The target is a 3-hydroxyacyl-CoA dehydrogenase from an unclassified Curtobacterium, possibly just one domain of it. The site is mostly a surface of strands, with hydrophobic side chains among polar and charged ones, and a 73-residue minibinder lays two helices against it. All the structures and binding outcomes here come from prediction, not from measurement.

Target sequence: MKGARVAEEAHRIDDDEGPEREVVRLVPAPVPTDAHDTARALGLCVAEVLTGAREVDSIARWITDEVHRHLQQRAAVAARSRQVGGRAPARALMRVGSVLVCRPADGVAEATVIVHTRSHARAVALRLEERQGRWRATAVGVL

Starting binder: SKAEKRKQLSEIIDALYESAKDKEITTEEFKLVARVVIKSNFDVDLFIEMIRENFSDDELTKRLVKIIRKEAQ

In silico complex, binder last:
């Protein structure tokens, strides 16, 4: 048999075997495979990030670096506002309302996800792009 | 159904209204929403009417309506 390891190249092989496999999963249920379910899951997760209930890193596999930076900035602003007001991160239940999705091009989806708290509705706007059977957010607007 | 789509538009309008109280709605953010509404076979004239009915800031309303009309072309 082959006596030697088949090691093509050593780009972070030993140290990074973890990151590509499964850093964080968005939901305990089956991984979303279509744009609608991906948008719904991400919309809820984004809303949770802004309330302090979820870390941005927990969805890193589902967003680009640019979206990650944007959400981190928005989350930091929101956290400072809560701190000034003496409020803890919200434990309020969040519920997904409407999920609207369109497909302007092959491999591209645009979505608006409405997320409710007790007293407010929030819109999360997403642009998703598909790669090798998986959707990632390439733009986000939190309204 | 028509009633369900109207409810969905109401949810969008409510979210936009809440956002406008706290910050300016950017053209980029609203464009994403408008594109989805237009491409999802919603009644665009109804969407515009609901924006006019729910927003009192005349300049904001004109800006949002202009974006919707450009995206609908």
């Amino acid at each position: 048999m082959k006596g030697a390891r088949v090691a093509e190249e050593a780009h972070r092989i030993d140290d990074d075997e973890g990151p590509e496999r499964e850093v964080v999963r968005l939901v305990p249920a089956p991984v979303p495979t279509d744009a609608h379910d991906t948008a719904r899951a991400l919309g809820l997760c984004v809303a949770e990030v802004l309330t302090g209930a979820r870390e941005v890193d927990s969805i890193a596999r589902w967003i680009t670096d640019e979206v990650h930076r944007h959400l981190q900035q928005r989350a930091a602003v929101a956290a400072r506002s809560r701190q000034v007001g003496g409020r803890a991160p919200a434990r309020a239940l969040m519920r997904v309302g409407s999920v609207l999705v369109c497909r302007p091009a092959d491999g591209v989806a645009e979505a608006t996800v409405i997320v409710h708290t007790r007293s407010h509705a929030r819109a999360v706007a997403l642009r998703l792009e598909e790669r090798q059977g998986r959707w990632r957010a390439t733009a986000v607007g939190v309204l | 159904s028509k009633a369900e789509k109207r409810k969905q538009l109401s949810e969008i309008i409510d979210a936009l209204y809440e956002s406008a109280k706290d910050k300016e709605i950017t053209t980029e953010e609203f464009k994403l929403v408008a594109r989805v509404v237009i491409k999802s076979n919603f009644d665009v004239d109804l969407f515009i009417e609901m924006i006019r009915e729910n927003f009192s800031d005349d300049e904001l309303t004109k800006r949002l309506v202009k974006i919707i009309r450009k995206e609908a072309q």

At the start, the binder's first helix runs past the target's Ser98, Ile114, His116 and Ala121 to Ala123. Its second covers the target's Leu100, Cys102, Glu110, Ala125 and Leu143. Each variant is built on the best design so far, the incumbent, and judged against it.

## Variant 1: Glu11→Asp

Following Glu11→Asp, the complex shows impaired predicted binding. In the first helix, Glu11 hydrogen-bonds to the target's His116 and to both the side chain and backbone of Ser98. Aspartate keeps the charge, but of these bonds it retains only the one to the Ser98 side chain. It is probably too short to bridge the site.

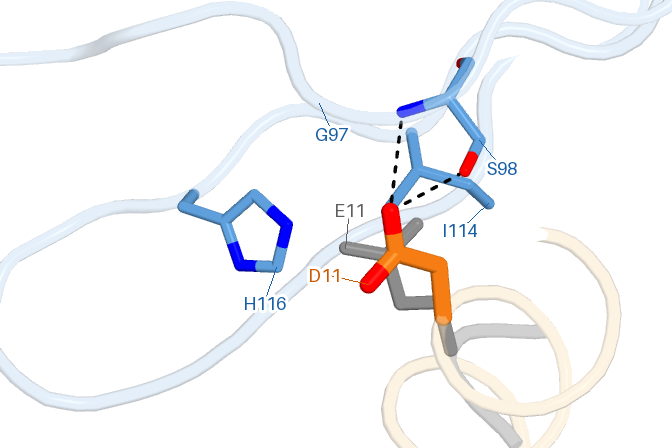
Glu11→Asp beside the target's Ser98, Ile114 and His116, with the old side chain gray, the new one orange and target residues blue. Here and below, any dashes link polar atoms that lie close in one sampled model; the discussion ignores those that don't recur across predictions.

## Variant 2: Asp22→Ile

After Asp22→Ile, the binder is predicted to hold the target more tightly, and this becomes the incumbent. Neither residue, at the end of the first helix, makes steady contact with the target. The contacts don't explain the gain, which may be indirect.

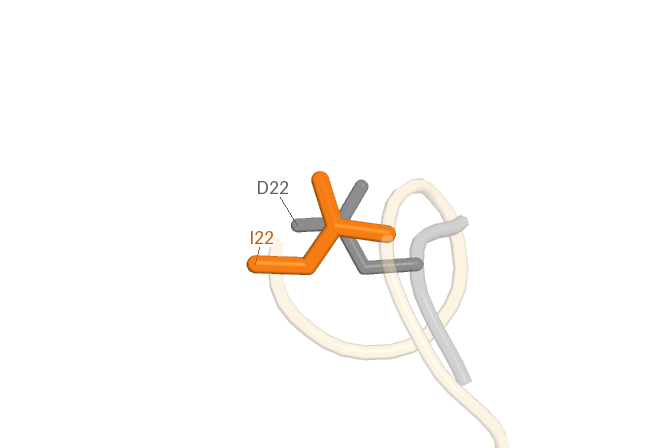
Asp22→Ile, with no target residue near enough to draw.

## Variant 3: Leu16→Lys

With Leu16→Lys, the incumbent is expected to remain the better binder by far. Leu16, in the first helix, only grazes the target's Leu143, yet with lysine the complex can no longer be modelled with confidence. The leucine may support the binder's own core, where a charge would be costly.

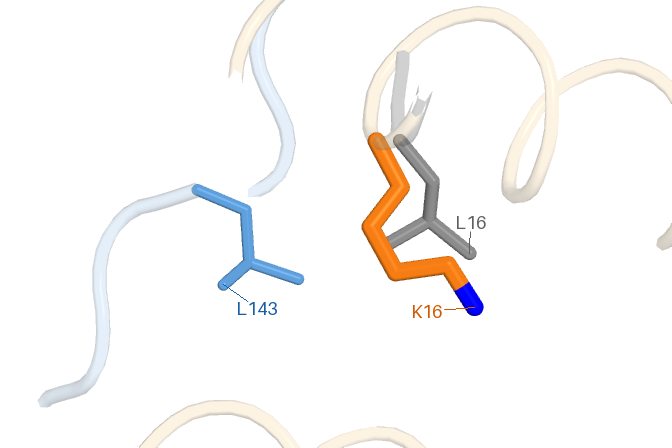
Leu16→Lys near the target's Leu143.

## Variant 4: Ile25→Leu/Lys39→Tyr

Ile25→Leu/Lys39→Tyr impairs predicted binding. In the loop between the helices, Leu25 sits more firmly against the target's Leu143 than isoleucine did. In the second helix, Tyr39 meets the target's Cys102, as lysine did. Nothing here accounts for the loss or singles out either mutation.

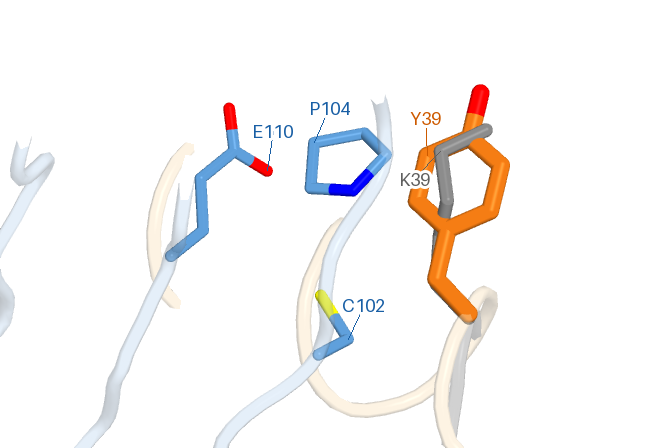
Lys39→Tyr beside the target's Cys102, Pro104 and Glu110.

## Variant 5: Glu11→Tyr

After Glu11→Tyr, the modelled grip is looser than the incumbent's. The ring lies against the target's Ile114, His116 and Ala121, but glutamate's hydrogen bonds to Ser98 and His116 are gone. As with aspartate, the likely cost is that polar network, and ring packing does not make up for it.

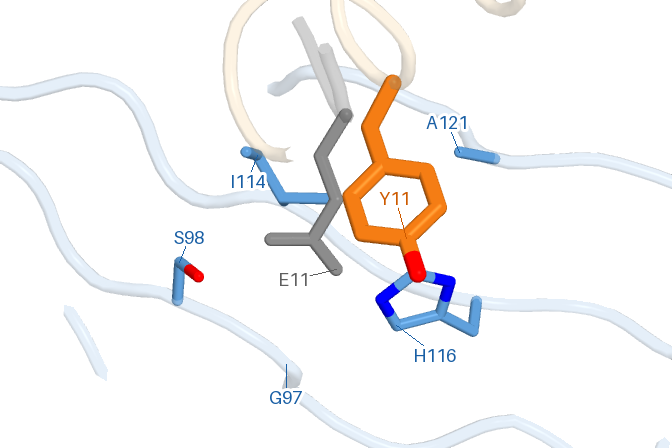
Glu11→Tyr among the target's Ser98, Ile114, His116 and Ala121.

## Variant 6: Lys7→Arg/Lys39→Asn

Lys7→Arg/Lys39→Asn is predicted to outperform the incumbent, and takes its place. Arg7, in the first helix, just reaches the target's Ser98, where lysine had no steady contact, and Asn39 stays against Cys102. The binder's Glu11 and Ile12 also gain packing with the target's His116 and Leu100, respectively. The first helix may be better seated, though neither mutation can be credited alone.

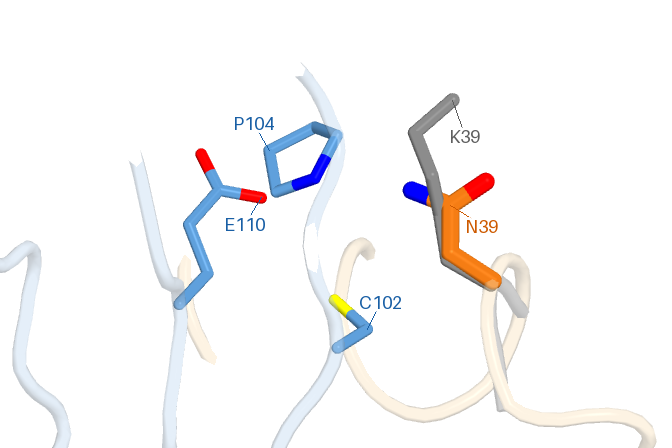
Lys39→Asn beside the target's Cys102, Pro104 and Glu110.

## Variant 7: Arg7→Gln/Lys23→Ile

Following Arg7→Gln/Lys23→Ile, computed binding is weaker. Gln7 gives up the light contact with the target's Ser98. In the loop, Lys23 lay against the target's Arg74 and Leu143, whereas isoleucine only brushes Arg74 and Val142. Removing a positive charge near Arg74 ought to help, so the lost contacts may matter more than the repulsion.

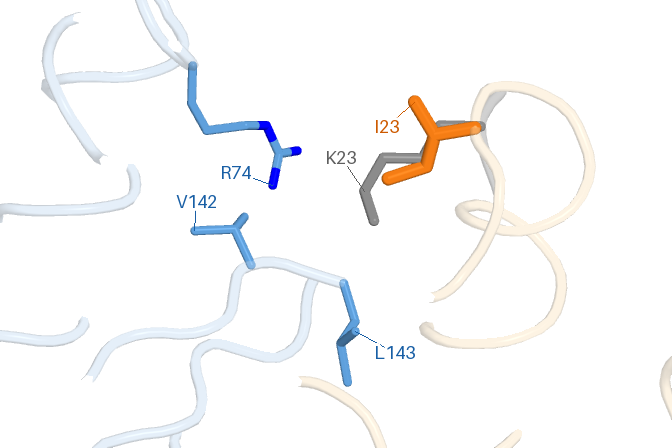
Lys23→Ile near the target's Arg74, Val142 and Leu143.

## Variant 8: Gln8→Tyr/Arg35→Thr

With Gln8→Tyr/Arg35→Thr, the binder is predicted to hold on far more loosely. Gln8, in the first helix, rested on the target's Leu100. Tyrosine spreads to Ser98, Thr112 and Ile114 as well, and bonds to the target backbone. But the binder's Glu11 loses its bonds to His116 and the Ser98 backbone, perhaps crowded by the ring, and Thr35 in the second helix cannot keep arginine's salt bridge to the target's Glu110. Either loss could outweigh the new contacts.

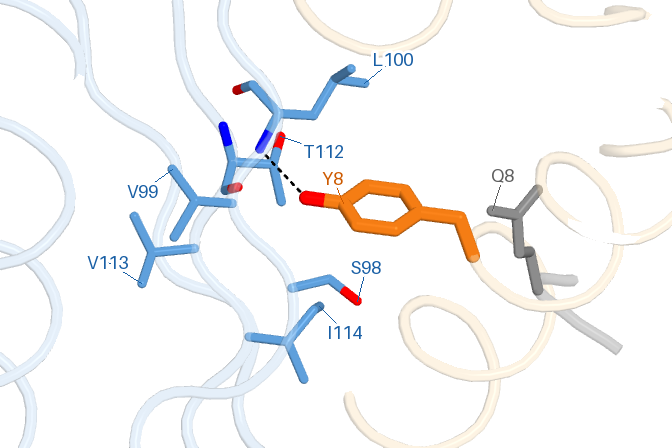
Gln8→Tyr over the target's Ser98, Leu100, Thr112 and Ile114.

## Variant 9: Leu16→Tyr/Glu29→Met

Leu16→Tyr/Glu29→Met leaves the incumbent far ahead in predicted binding. Tyr16 makes fuller contact with the target's Leu143. In the second helix, Met29 lies along the target's Gly141 to Leu143 but forfeits glutamate's salt bridge to Arg74. That loss may contribute, as may strain from a bulky ring at position 16.

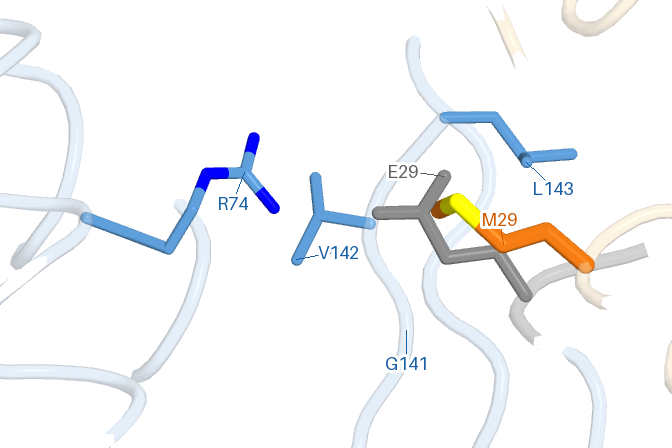
Glu29→Met beside the target's Arg74, Gly141, Val142 and Leu143.

## Variant 10: Gln8→Ala/Val33→Glu

Following Gln8→Ala/Val33→Glu, predicted binding is greatly impaired. Ala8 still touches the target's Leu100. Val33, in the second helix, sat lightly against the target's Thr112, Ala125 and Leu143. Glutamate gains a hydrogen bond to Thr112, but brings a charge into a largely nonpolar patch. Burying that charge is the likelier culprit, though it is not tested alone.

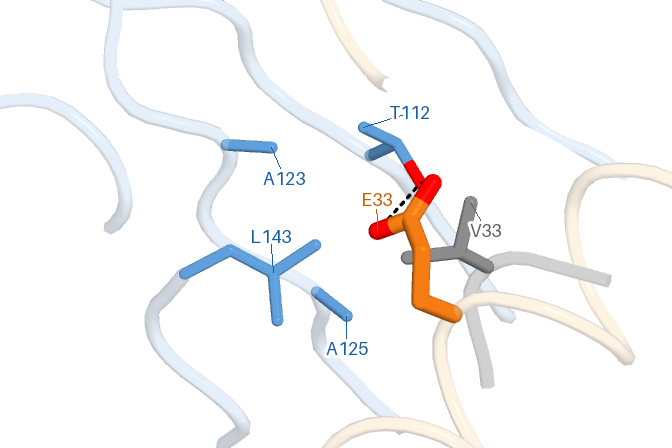
Val33→Glu among the target's Thr112, Ala123, Ala125 and Leu143.

## Variant 11: Arg35→Met/Phe42→Met

After Arg35→Met/Phe42→Met, the expected hold is looser than the incumbent's. Met35 still lies against the target's Glu110 but cannot form a salt bridge. In the loop after the second helix, Met42 keeps the contact with the target's Leu100, trading a rigid ring for a flexible chain. Both changes could plausibly cost something.

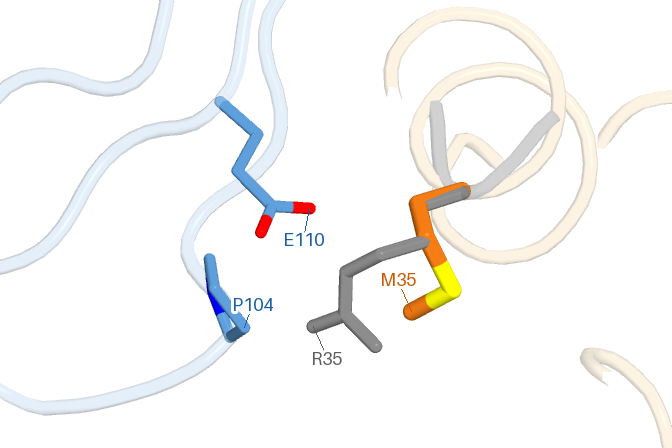
Arg35→Met beside the target's Pro104 and Glu110.

## Variant 12: Gln8→Ser/Leu32→Ala

Gln8→Ser/Leu32→Ala roughly matches the incumbent in predicted binding, and is not kept. Ser8 swaps contact with the target's Leu100 for a hydrogen bond to Ser98. In the second helix, Ala32 only skims the target's Ala125, which leucine covered. Gains and losses elsewhere, including the loss of the binder's Glu11 bond to His116, may cancel out.

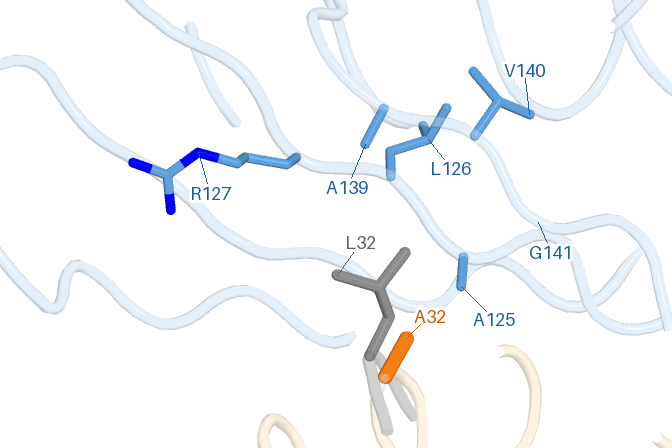
Leu32→Ala near the target's Ala125, Arg127 and Ala139.

## Variant 13: Glu18→Asp/Ser19→Gly/Phe42→Tyr

Following Glu18→Asp/Ser19→Gly/Phe42→Tyr, the complex shows improved predicted binding, and all three mutations are carried forward. In the first helix, Asp18 keeps the contact with the target's His120 and adds a hydrogen bond to the Ala121 backbone. Gly19 lightly touches Ala121, Arg122 and Leu143, where serine rested on Leu143. Tyr42 keeps a ring on the target's Leu100. Smaller side chains may let the helix settle closer, but the individual contributions are unresolved.

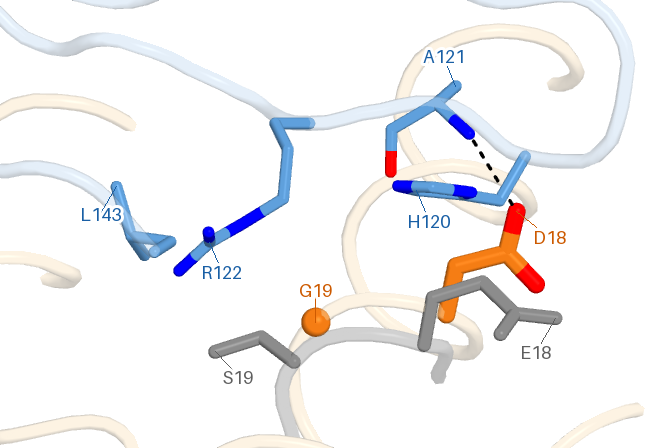
Glu18→Asp/Ser19→Gly beside the target's His120, Ala121, Arg122 and Leu143.

## Variant 14: Glu29→Asp/Ser40→Leu

After Glu29→Asp/Ser40→Leu, the binder is predicted to hold about as tightly as the incumbent, which stays. Asp29 loses the salt bridge to the target's Arg74. In the second helix, Leu40 exchanges serine's hydrogen bond to the target's Val101 backbone for packing across Leu100 to Cys102. Either the new packing compensates or those polar contacts are worth little.

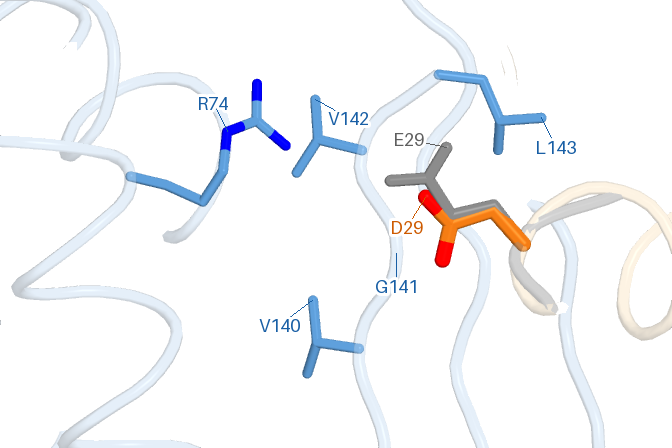
Glu29→Asp near the target's Arg74, Gly141 and Leu143.

## Variant 15: Ile22→Leu/Glu29→Trp/Val36→Asn

With Ile22→Leu/Glu29→Trp/Val36→Asn, the incumbent is expected to bind far better. Ile22 has by now come to rest on the target's Arg122, a contact leucine loses. Trp29 trades the Arg74 salt bridge for broader packing and backbone bonds. In the second helix, Val36 nestled against the target's Leu100, Glu110 and Ala111. Asparagine adds hydrogen bonds to the Glu110 backbone and Thr112, which may not repay burying an amide. Blame cannot be apportioned.

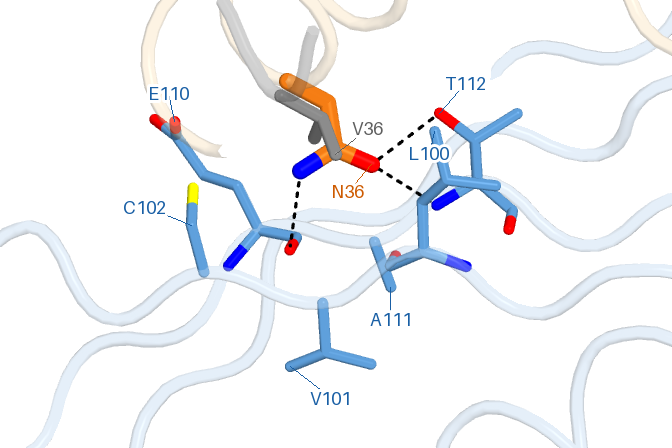
Val36→Asn among the target's Leu100, Glu110, Ala111 and Thr112.

## Variant 16: Val36→Pro

Val36→Pro severely impairs modelled binding. Valine's contacts with the target's Leu100, Glu110 and Ala111 vanish, and the binder shifts on the target. Proline lacks the backbone NH that a helix needs, so it probably distorts the second helix as well as removing a hydrophobic anchor.

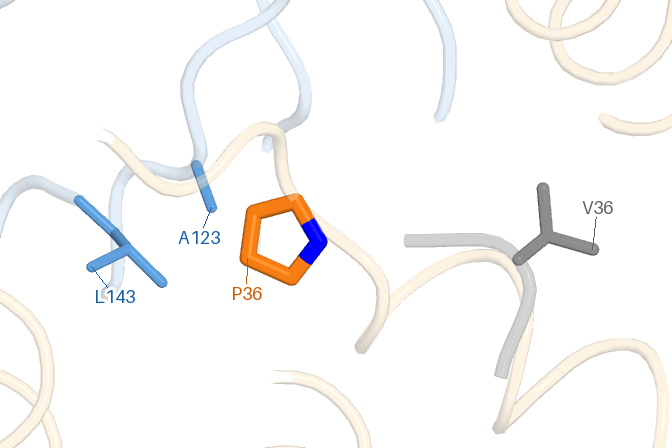
Val36→Pro with the old binder laid onto the new pose, showing the target's Ala123 and Leu143.

## Variant 17: Asp18→Met

After Asp18→Met, the predicted grip is about the same, and the incumbent stands. Methionine keeps the contact with the target's His120 but drops the bond to the Ala121 backbone. That bond therefore looks dispensable, and is unlikely by itself to explain the gain in variant 13.

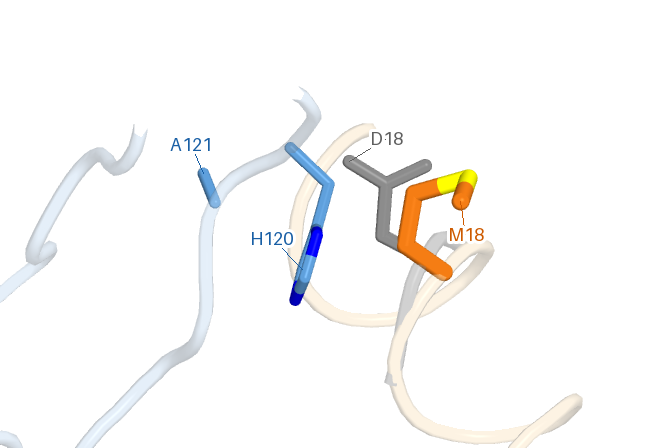
Asp18→Met beside the target's His120 and Ala121.

## Variant 18: Glu11→Met/Glu29→Asn

With Glu11→Met/Glu29→Asn, predicted binding falls far short of the incumbent's. Met11 still lies against the target's Gly97, Ser98 and Ile114, but makes none of glutamate's hydrogen bonds. Asn29 replaces the Arg74 salt bridge with a bond to the target's Val142 backbone. The earlier variants at position 11 suggest that Met11 bears at least part of the cost.

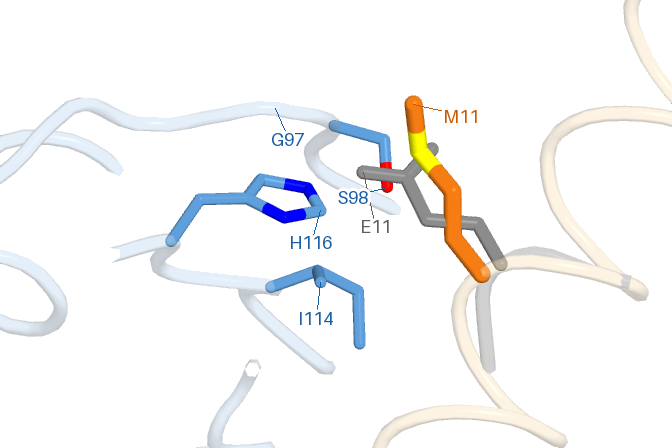
Glu11→Met among the target's Gly97, Ser98, Ile114 and His116.

## What the target wants

The best design is variant 13, carrying Lys7→Arg/Glu18→Asp/Ser19→Gly/Asp22→Ile/Lys39→Asn/Phe42→Tyr. It is predicted to bind far better than the starting design, with a confidently modelled interface.

Final binder: SKAEKRRQLSEIIDALYDGAKIKEITTEEFKLVARVVINSNYDVDLFIEMIRENFSDDELTKRLVKIIRKEAQ

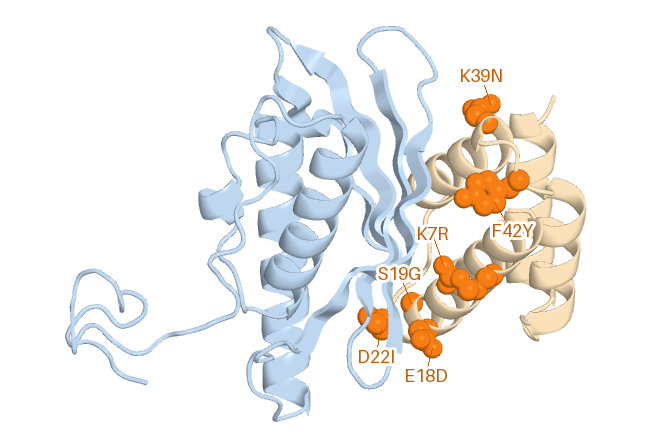
The final complex, with the target pale blue, the binder pale orange and side chains that differ from the start as orange spheres.

The predictions favor a hydrophobic center flanked by well-placed polar groups. In the center, the binder's Ile12 and Ala15 cover the target's Ile114, Leu16 and Val33 meet Leu143, and Val36 and an aromatic ring at 42 lie against Leu100. Isoleucine is preferred to aspartate at binder position 22, near the target's Arg122.

The clearest polar preference is glutamate at binder position 11, long enough to bond to both the target's Ser98 and His116. The binder's Arg35, paired with the target's Glu110, also looks worth keeping, though it was only replaced alongside other mutations. At 29, only the variant retaining an acid held its ground, even without the salt bridge to the target's Arg74. Binder position 18 is more forgiving, and small residues at 8 and 32 are tolerated together.

The predictions argue against lysine at binder position 16 and proline at 36, and less directly against charged or polar side chains at 33 and 36. Large aromatics at 8, 11, 16 and 29 add contacts, yet every variant carrying one is predicted to bind worse.